# Editing a nanobody against a STAS domain protein

The target was a STAS domain-containing protein from Betaproteobacteria.

Target sequence: MNDRVEVSGPATVSDASTLLAEGVAALSASNLPVAEFDLTDVTIVDSSLLAVVFGWMRAAKTSGKSIRLTHLPPSFLSLAAVYDVADLLPQH

Starting nanobody, numbered sequentially rather than by an antibody scheme: QVQLQESGGGLVQPGGSLRLSCAASGDVFSIILMGWYRQSPGKQRELVATIGSTGNIAHVYSVKGRFTISRENAKNAWYLQMNSLKPEDTGVYYCHAINSDFEQSWGQGTQVTVSS

Structure prediction before any mutation:
């Protein structure tokens, strides 16, 4: 079975609880030590996506897992740089 | 507080299609995430697809382009359209919901068998 999950749609403050729940769902269903989230089709982002990603990381750690992000939107990377947290993101 | 019931499973040939339905009752207005999981014999339950109350979708790569999740808010229902079915898709499919308190609810499962 595939170990990658593609996430799509807007990723703003109004979506934050739903997106966090998506990550929790993906983590709770997998025995794999690394959960991979592909963000290719994420559209509009704001700083709340940072909070969501860190929430996914906390949820993974609690379950003895880690996460990896791929295809991060350029606007998300720019926000992470502005907040000086880009090095904390689990890219690649 | 939320009760979920699946329907639409069955036996189908490879390349065929099925549409699964999930009906929710109880405290349905608190649901923020609706989804489908599957479990093959001897394996852990795995995520298939989710749709959020604000429209975000997630799915595993193995079903990309073949399965489509959708929802019908007026009926408190969500659906999984499964096209181009493969023997590897065989399993018990469960509908799933997460509410605003992050409590999870599960259906009882519906069997999908893809076999010639």
């Amino acid at each position: 079975m595939n170990d990658r999950v593609e996430v799509s749609g807007p990723a703003t403050v109004s979506d934050a609880s739903t997106l966090l729940a998506e990550g929790v769902a993906a983590l709770s269903a997998s025995n794999l030590p690394v959960a991979e989230f592909d963000l290719t089709d994420v559209t509009i982002v704001d700083s709340s996506l940072l909070a969501v990603v860190f929430g996914w990381m906390r949820a993974a750690k609690t379950s003895g897992k880690s996460i990896r992000l791929t295809h991060l939107p350029p606007s998300f990377l720019s926000l992470a740089a502005v907040y000086d947290v880009a090095d904390l993101l689990p890219q690649h | 507080q939320v009760q979920l019931q699946e329907s639409g499973g069955g036996l189908v040939q490879p390349g065929g299609s099925l549409r699964l339905s999930c009906a929710a009752s109880g405290d349905v207005f608190s649901i923020i995430l609706m989804g489908w999981y599957r479990q093959s014999p001897g394996k852990q339950r795995e995520l298939v697809a989710t749709i959020g109350s604000t429209g975000n979708i997630a799915h595993v790569y193995s079903v990309k382009g073949r399965f489509t999740i959708s929802r019908e808010n007026a009926k408190n229902a969500w659906y999984l359209q499964m096209n181009s079915l493969k023997p590897e898709d065989t399993g018990v499919y469960y509908c799933h919901a997460i509410n605003s308190d992050f409590e999870q609810s599960w259906g009882q499962g519906t069997q999908v068998t893809v076999s010639s």

All structures and binding outcomes here are computational predictions, and none comes from an assay.

## 1. G52M and F102Y

What G52M and F102Y did, basically, was cut predicted binding sharply. In the parent sequence, CDR2 Gly52 grazed target Thr18, and CDR3 Phe102 lay against target Leu20 and Ala21. The variant could not be placed reliably, so crowding by methionine is only a guess.

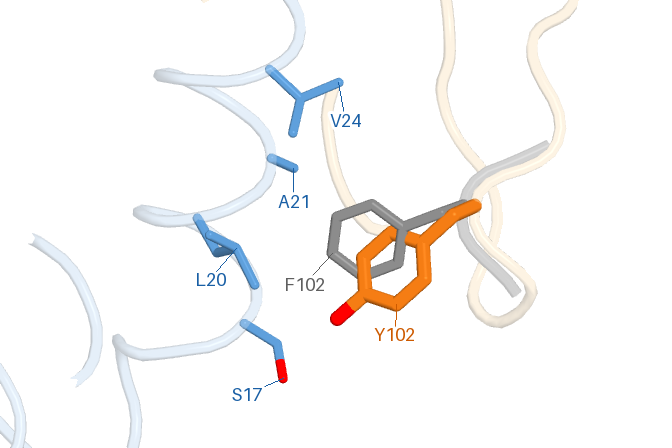
F102Y near target Leu20 and Ala21, overlaid on the parent's pose, with the old side chain gray, the new orange and target residues blue. These views use one predicted model apiece and draw its polar contacts as dashes; the discussion ignores those that don't recur across predictions.

## 2. G52S, S53N and I57T

For the G52S, S53N and I57T variant, predicted affinity fell far below the parent's. Binder Ser53 had hydrogen-bonded to target Thr18, and binder Ile57 had paired backbones with target Ser8. No dependable pose emerged to show whether either interaction survived.

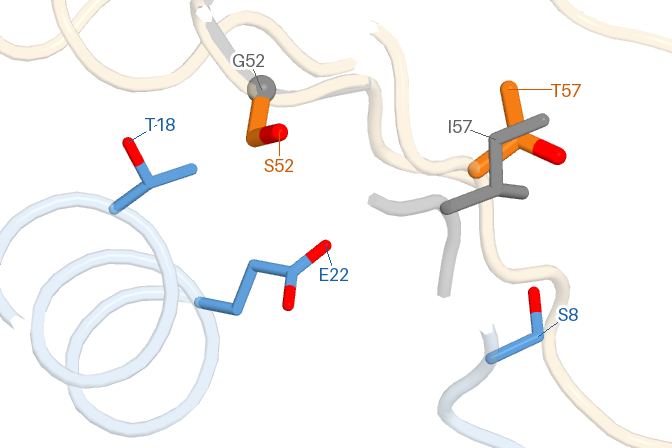
I57T and G52S near target Ser8, Thr18 and Glu22, overlaid on the parent's pose.

## 3. I32M, T50I and I57L

I32M, T50I and I57L gave a large predicted affinity loss. CDR1 Ile32 had rested on target Ser17 and Ala21, while CDR2 Thr50 skimmed target Glu22. Isoleucine removed a hydroxyl beside that acid, a possible cost, but the variant's placement was uncertain.

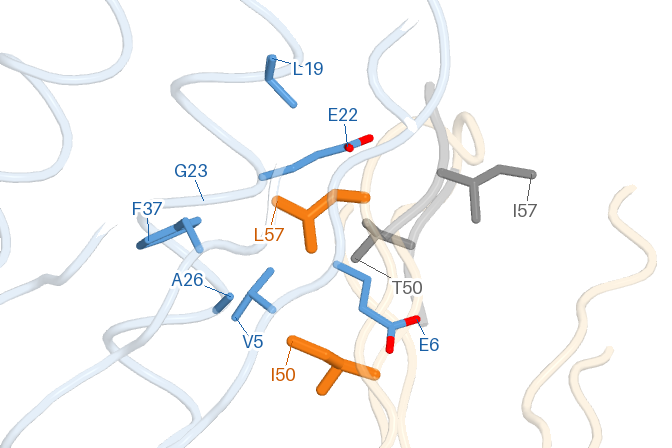
I57L and T50I with target Val5, Glu6, Leu19 and Glu22.

## 4. L33V, G52S and A58I

Together, L33V, G52S and A58I boosted predicted binding greatly. Binder Ala58 had touched target Val7; isoleucine reached Val5, Val7 and Glu22 and added a backbone hydrogen bond to Glu22. It plausibly filled a hydrophobic space between the target's strand and helix.

Binder Val33 kept leucine's contacts with target Ala21 and Glu22, and binder Ser52 made only glancing contact. Binder Thr54 gained a hydrogen bond to target Thr18, while binder Tyr37 lost one to target Ala25. This design became the parent sequence.

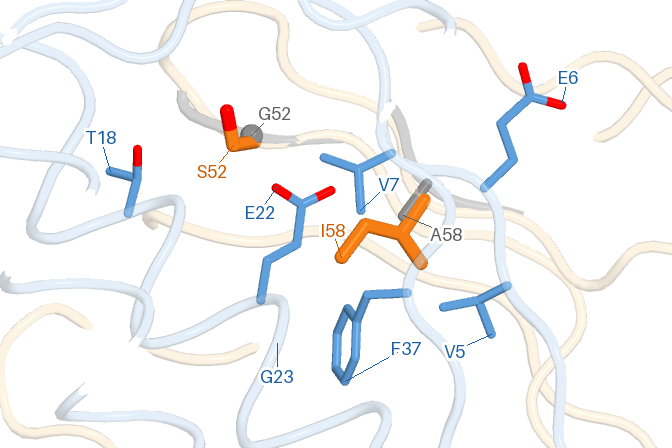
A58I and G52S with target Val5, Val7, Thr18 and Glu22.

## 5. V33D and I57H

With V33D and I57H, predicted affinity dropped steeply. Binder Val33 had packed against target Ala21 and Glu22, so aspartate may have brought like charges together. The model offered no trustworthy pose to check this or the backbone pairing of binder position 57.

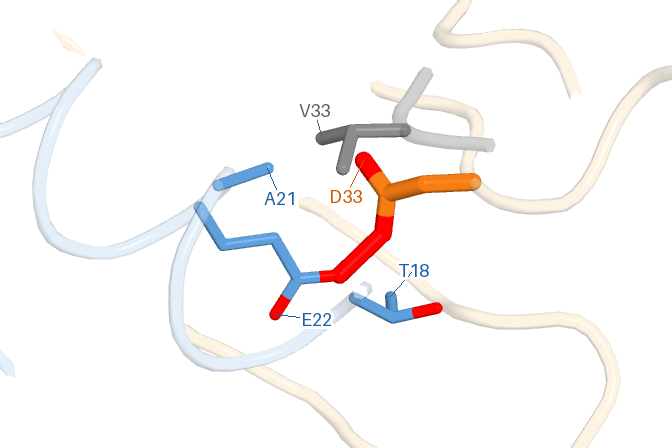
V33D with target Thr18, Ala21 and Glu22.

## 6. V33T, I58A and N99G

V33T, I58A and N99G brought a large loss of predicted affinity. Binder Asn99 had no lasting target contact, whereas alanine removed the bulk that binder Ile58 had set against target Val5 and Val7. Lost packing seemed likely, though the complex was unresolved.

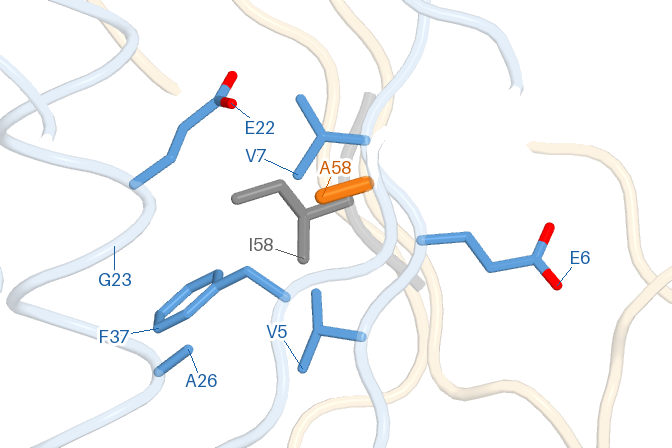
I58A with target Val5, Val7 and Glu22.

## 7. T54G, I57K and F102L

What T54G, I57K and F102L did was greatly reduce predicted binding. Glycine gave up binder Thr54's hydrogen bonds to target Asp15 and Thr18, and binder Leu102 only brushed target Ala21, where phenylalanine had packed. Binder Lys57 kept the backbone bond to target Ser8, making the other edits likelier causes.

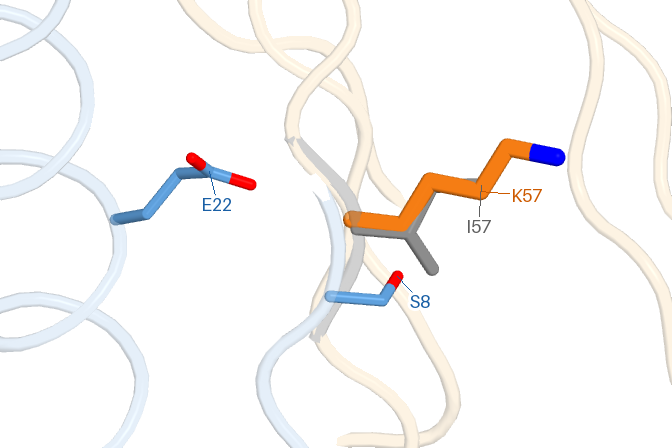
I57K with target Ser8 and Glu22.

## 8. T54R and I58P

For the T54R and I58P variant, predicted affinity plunged, and no credible pose remained. Arginine might have suited target Asp15, threonine's former partner. Proline, however, lacks an amide hydrogen and may have disrupted binder position 58's backbone bond to target Glu22 or the neighbouring strand pairing.

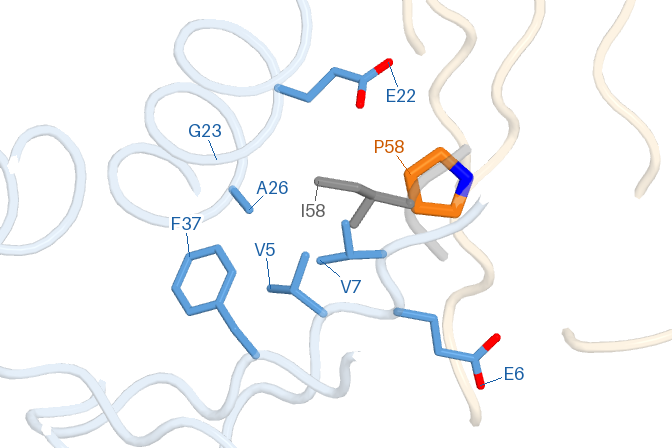
I58P with target Val5, Glu6, Val7 and Glu22.

## 9. T54G, F102Y and Q104E

T54G, F102Y and Q104E produced a predicted affinity loss. Binder Tyr102 still packed against target Ala21, and binder position 104 had no stable contact before or after. Binder Gly54 lost threonine's bonds to target Asp15 and Thr18, again suggesting that the hydroxyl mattered.

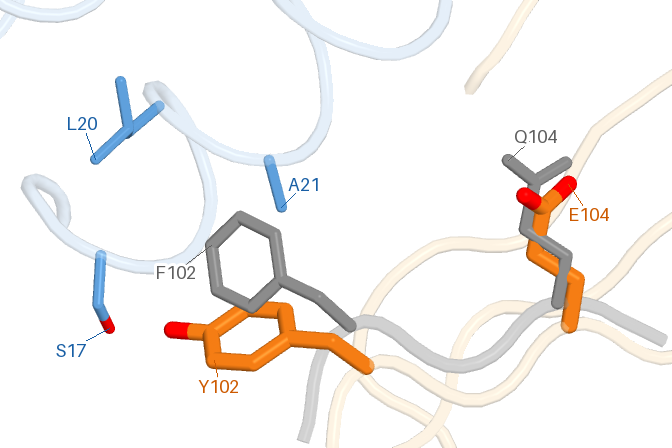
F102Y and Q104E with target Ser17, Leu20 and Ala21.

## 10. N56V and H59M

N56V and H59M boosted predicted binding. Binder Asn56 had hydrogen-bonded to the backbone of target Pro10 and touched Leu19; valine instead packed against Pro10 and Asp15. Binder Met59 kept the backbone bond to target Glu6 but lost histidine's packing there.

Valine may have suited the nonpolar proline ring, although the contacts did not clearly explain the gain. Both edits entered the parent sequence.

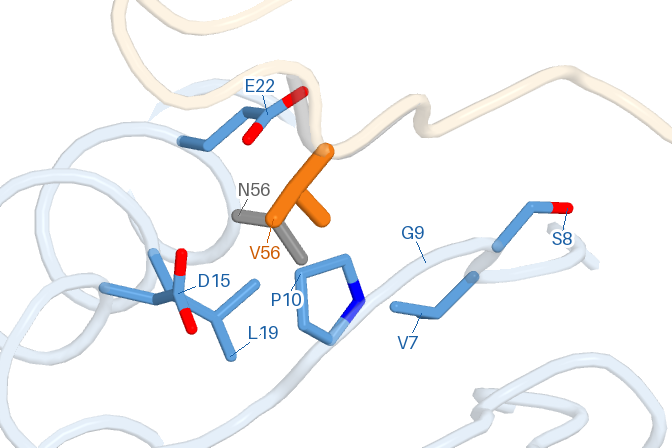
N56V with target Pro10, Asp15 and Leu19.

## 11. V56N, I58G and M59H

With V56N, I58G and M59H, predicted affinity fell a long way, and the pose became unreliable. This was design 4 with only binder Ile58 changed, so the comparison isolated that residue. Glycine probably forfeited the packing against target Val5 and Val7 and loosened the backbone.

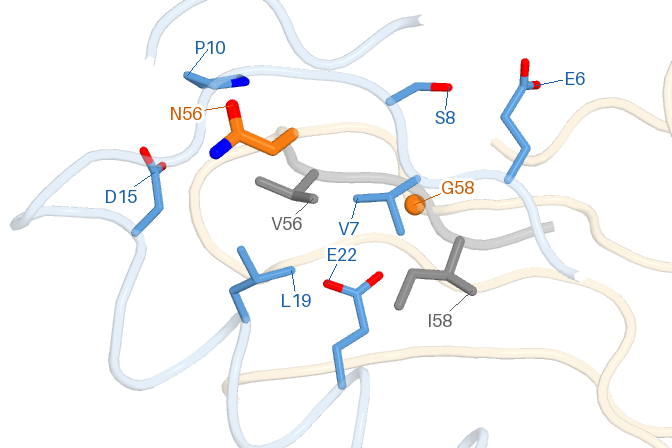
I58G and V56N near target Val7, Pro10 and Glu22, overlaid on the parent's pose.

## 12. V56N, I57K and I58A

V56N, I57K and I58A gave a heavy predicted affinity loss. Binder Asn56 hydrogen-bonded to the backbone of target Ser8 and Pro10, and binder Lys57 stayed paired with Ser8. Binder Ala58, however, scarcely reached target Val5, Val7 and Glu22, and binder Glu46 approached the like-charged target Asp3. The added hydrogen bonds apparently could not compensate.

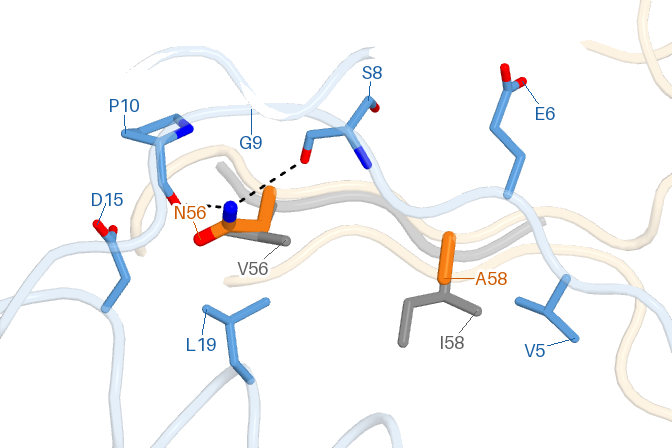
V56N and I58A with target Val5, Ser8, Pro10 and Leu19.

## 13. V33P, T50V and I58F

What V33P, T50V and I58F did was weaken predicted binding severely. Binder Phe58 extended to target Leu19 and Trp56 but lost the backbone bond to Glu22, as did binder Val50 its hydroxyl's bond to that residue. Binder Pro33 added contact with target Thr18, which binder Ile32 left. The aromatic ring may have been too bulky, but it was not tested alone.

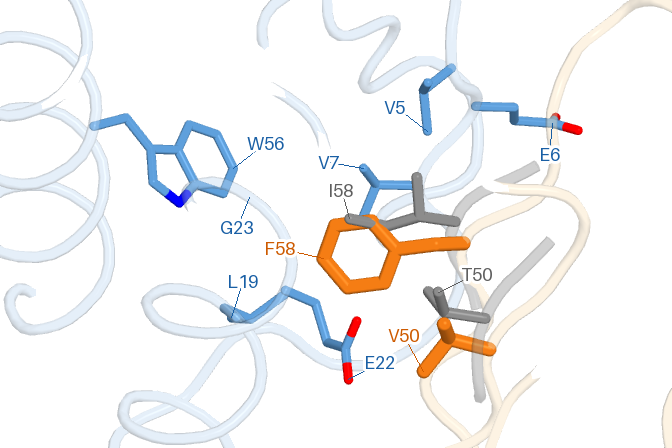
I58F and T50V with target Val7, Leu19, Glu22 and Trp56.

## 14. I57T, N99L and Q104T

For the I57T, N99L and Q104T variant, predicted affinity rose. Binder Thr57 kept the backbone bond to target Ser8, and the edited CDR3 positions still had no lasting target contact. Binder Thr54 gained packing against target Asp15, while binder Phe102 left target Ala21. These shifts gave no clear explanation. All three edits were carried into the parent sequence.

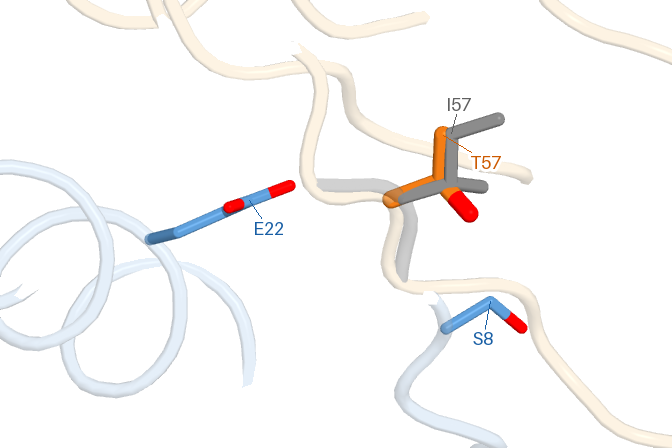
I57T with target Ser8 and Glu22.

## 15. V33K, S52H and I58P

V33K, S52H and I58P led to a large predicted affinity loss, with no convincing pose. Lysine might have complemented target Glu22, where valine had packed. However, histidine added bulk near target Thr18, and proline again replaced binder Ile58, probably disturbing its packing and backbone bond.

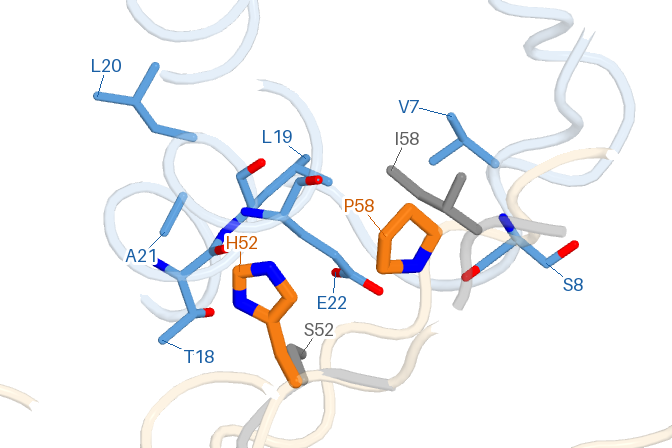
I58P and S52H near target Val7, Thr18 and Glu22, overlaid on the parent's pose.

## 16. I32H, T54H and V56L

I32H, T54H and V56L reduced predicted binding drastically. Both binder histidines hydrogen-bonded to target Asp15, and binder Leu56 traded target Pro10 for Ala11 and Leu19. Meanwhile, binder Ile58 lost target Val7, and binder Val33 lost target Glu22. The larger side chains may have pushed the binder out of its snug fit.

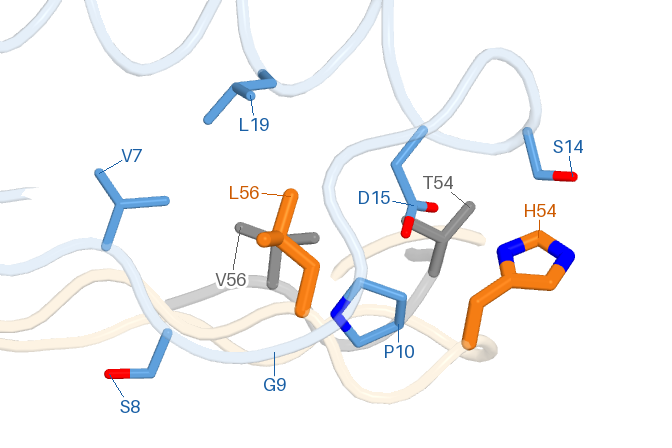
V56L and T54H with target Pro10, Ser14, Asp15 and Leu19.

## 17. V33L, V56N and I58A

With V33L, V56N and I58A, predicted affinity fell sharply. These edits restored starting residues where the parent had packed against target Glu22, Pro10 and the strand valines. No reliable pose was found, but the outcome matched earlier designs that shrank binder Ile58.

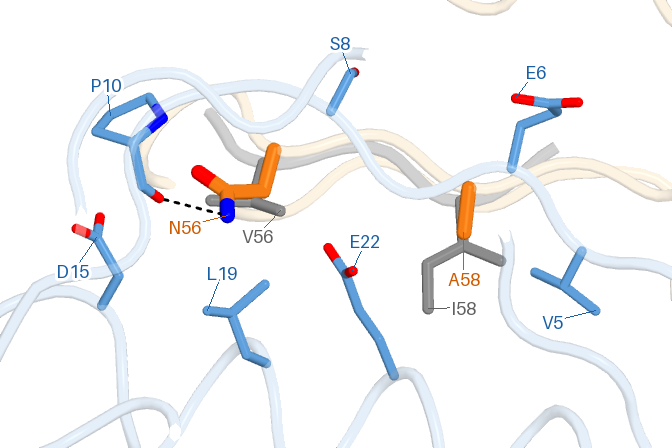
V56N and I58A with target Val5, Pro10, Asp15 and Glu22.

## 18. S52G and T57K

S52G and T57K left predicted affinity roughly at parity. Binder Gly52 grazed target Thr18 and Glu22 as serine had, and binder Lys57 kept the backbone bond to target Ser8, although binder Val56 shifted toward target Leu19. Neither original side chain seemed essential. The parent sequence was retained.

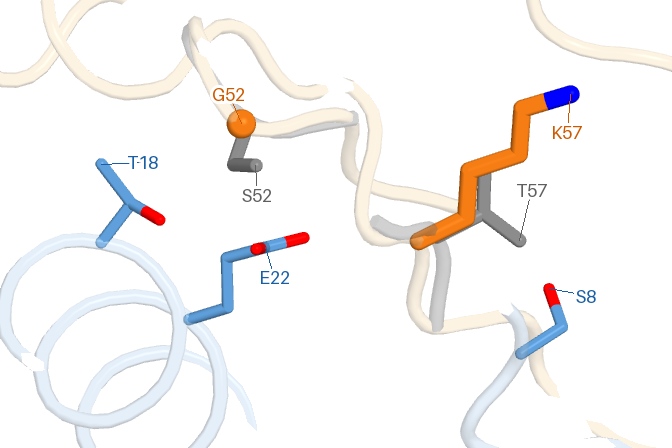
T57K and S52G with target Ser8, Thr18 and Glu22.

## 19. V33Q, S52T and T54G

What V33Q, S52T and T54G did was lower predicted binding greatly. Binder Gln33 added contact with target Thr18, and binder Thr52 took up a hydrogen bond to target Asp15 as Gly54 relinquished one. Binder Ile58 also lost its backbone bond to target Glu22. Moving the hydroxyl apparently did not preserve the fit.

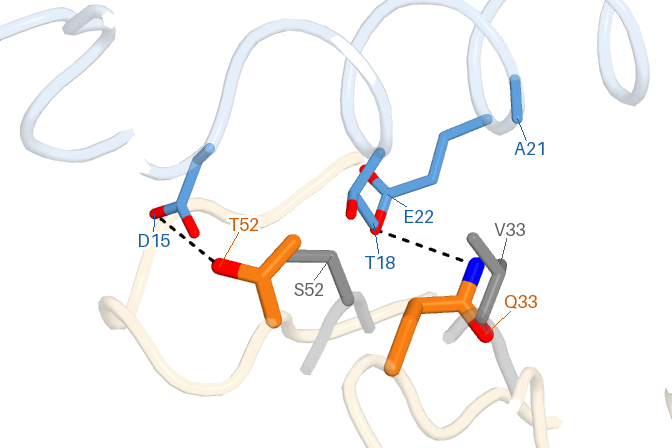
V33Q and S52T with target Asp15, Thr18 and Glu22.

## What the predictions favor

Design 14 was the best overall, with a confidently modelled interface and much stronger predicted binding than the start. It carried L33V, G52S, N56V, I57T, A58I, H59M, N99L and Q104T.

Its sequence: QVQLQESGGGLVQPGGSLRLSCAASGDVFSIIVMGWYRQSPGKQRELVATISSTGVTIMVYSVKGRFTISRENAKNAWYLQMNSLKPEDTGVYYCHAILSDFETSWGQGTQVTVSS

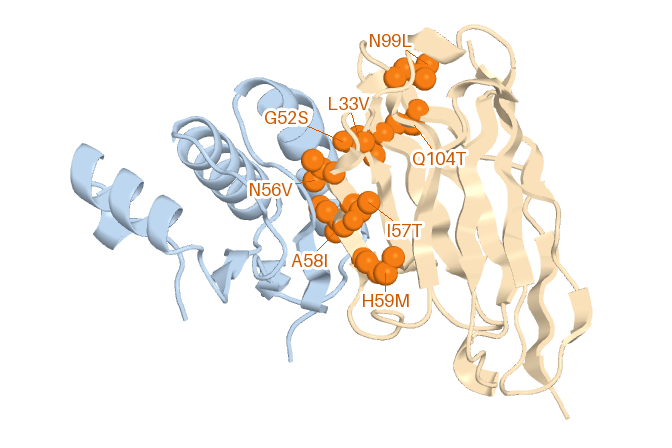
The whole final complex, with the target pale blue, the binder pale orange and side chains that differ from the start as orange spheres.

The predictions favored a binder that paired with the target's exposed strand: binder Thr57, Met59 and Tyr61 bonded through their backbones to target Ser8, Glu6 and Arg4. Position 57 accepted several side chains, as backbone contact would suggest. In the framework, Tyr61 also bonded to target Asp38, and Lys64 formed a salt bridge with target Glu6.

The clearest preference was for a medium, branched hydrophobic residue at binder position 58, with isoleucine against target Val5, Val7 and Glu22. Evidence from combined edits also favored compact valines at binder positions 33 and 56, against target Glu22 and Pro10, and threonine hydroxyls at 50 and 54, bonded to target Glu22 and Asp15. Binder position 52 did best with serine or glycine.

The changes to avoid, by these predictions, were glycine, alanine, proline or phenylalanine at binder position 58, replacement of binder Thr54, and probably an acid near target Glu22. Extra contacts did not help when the fit around binder Ile58 was lost.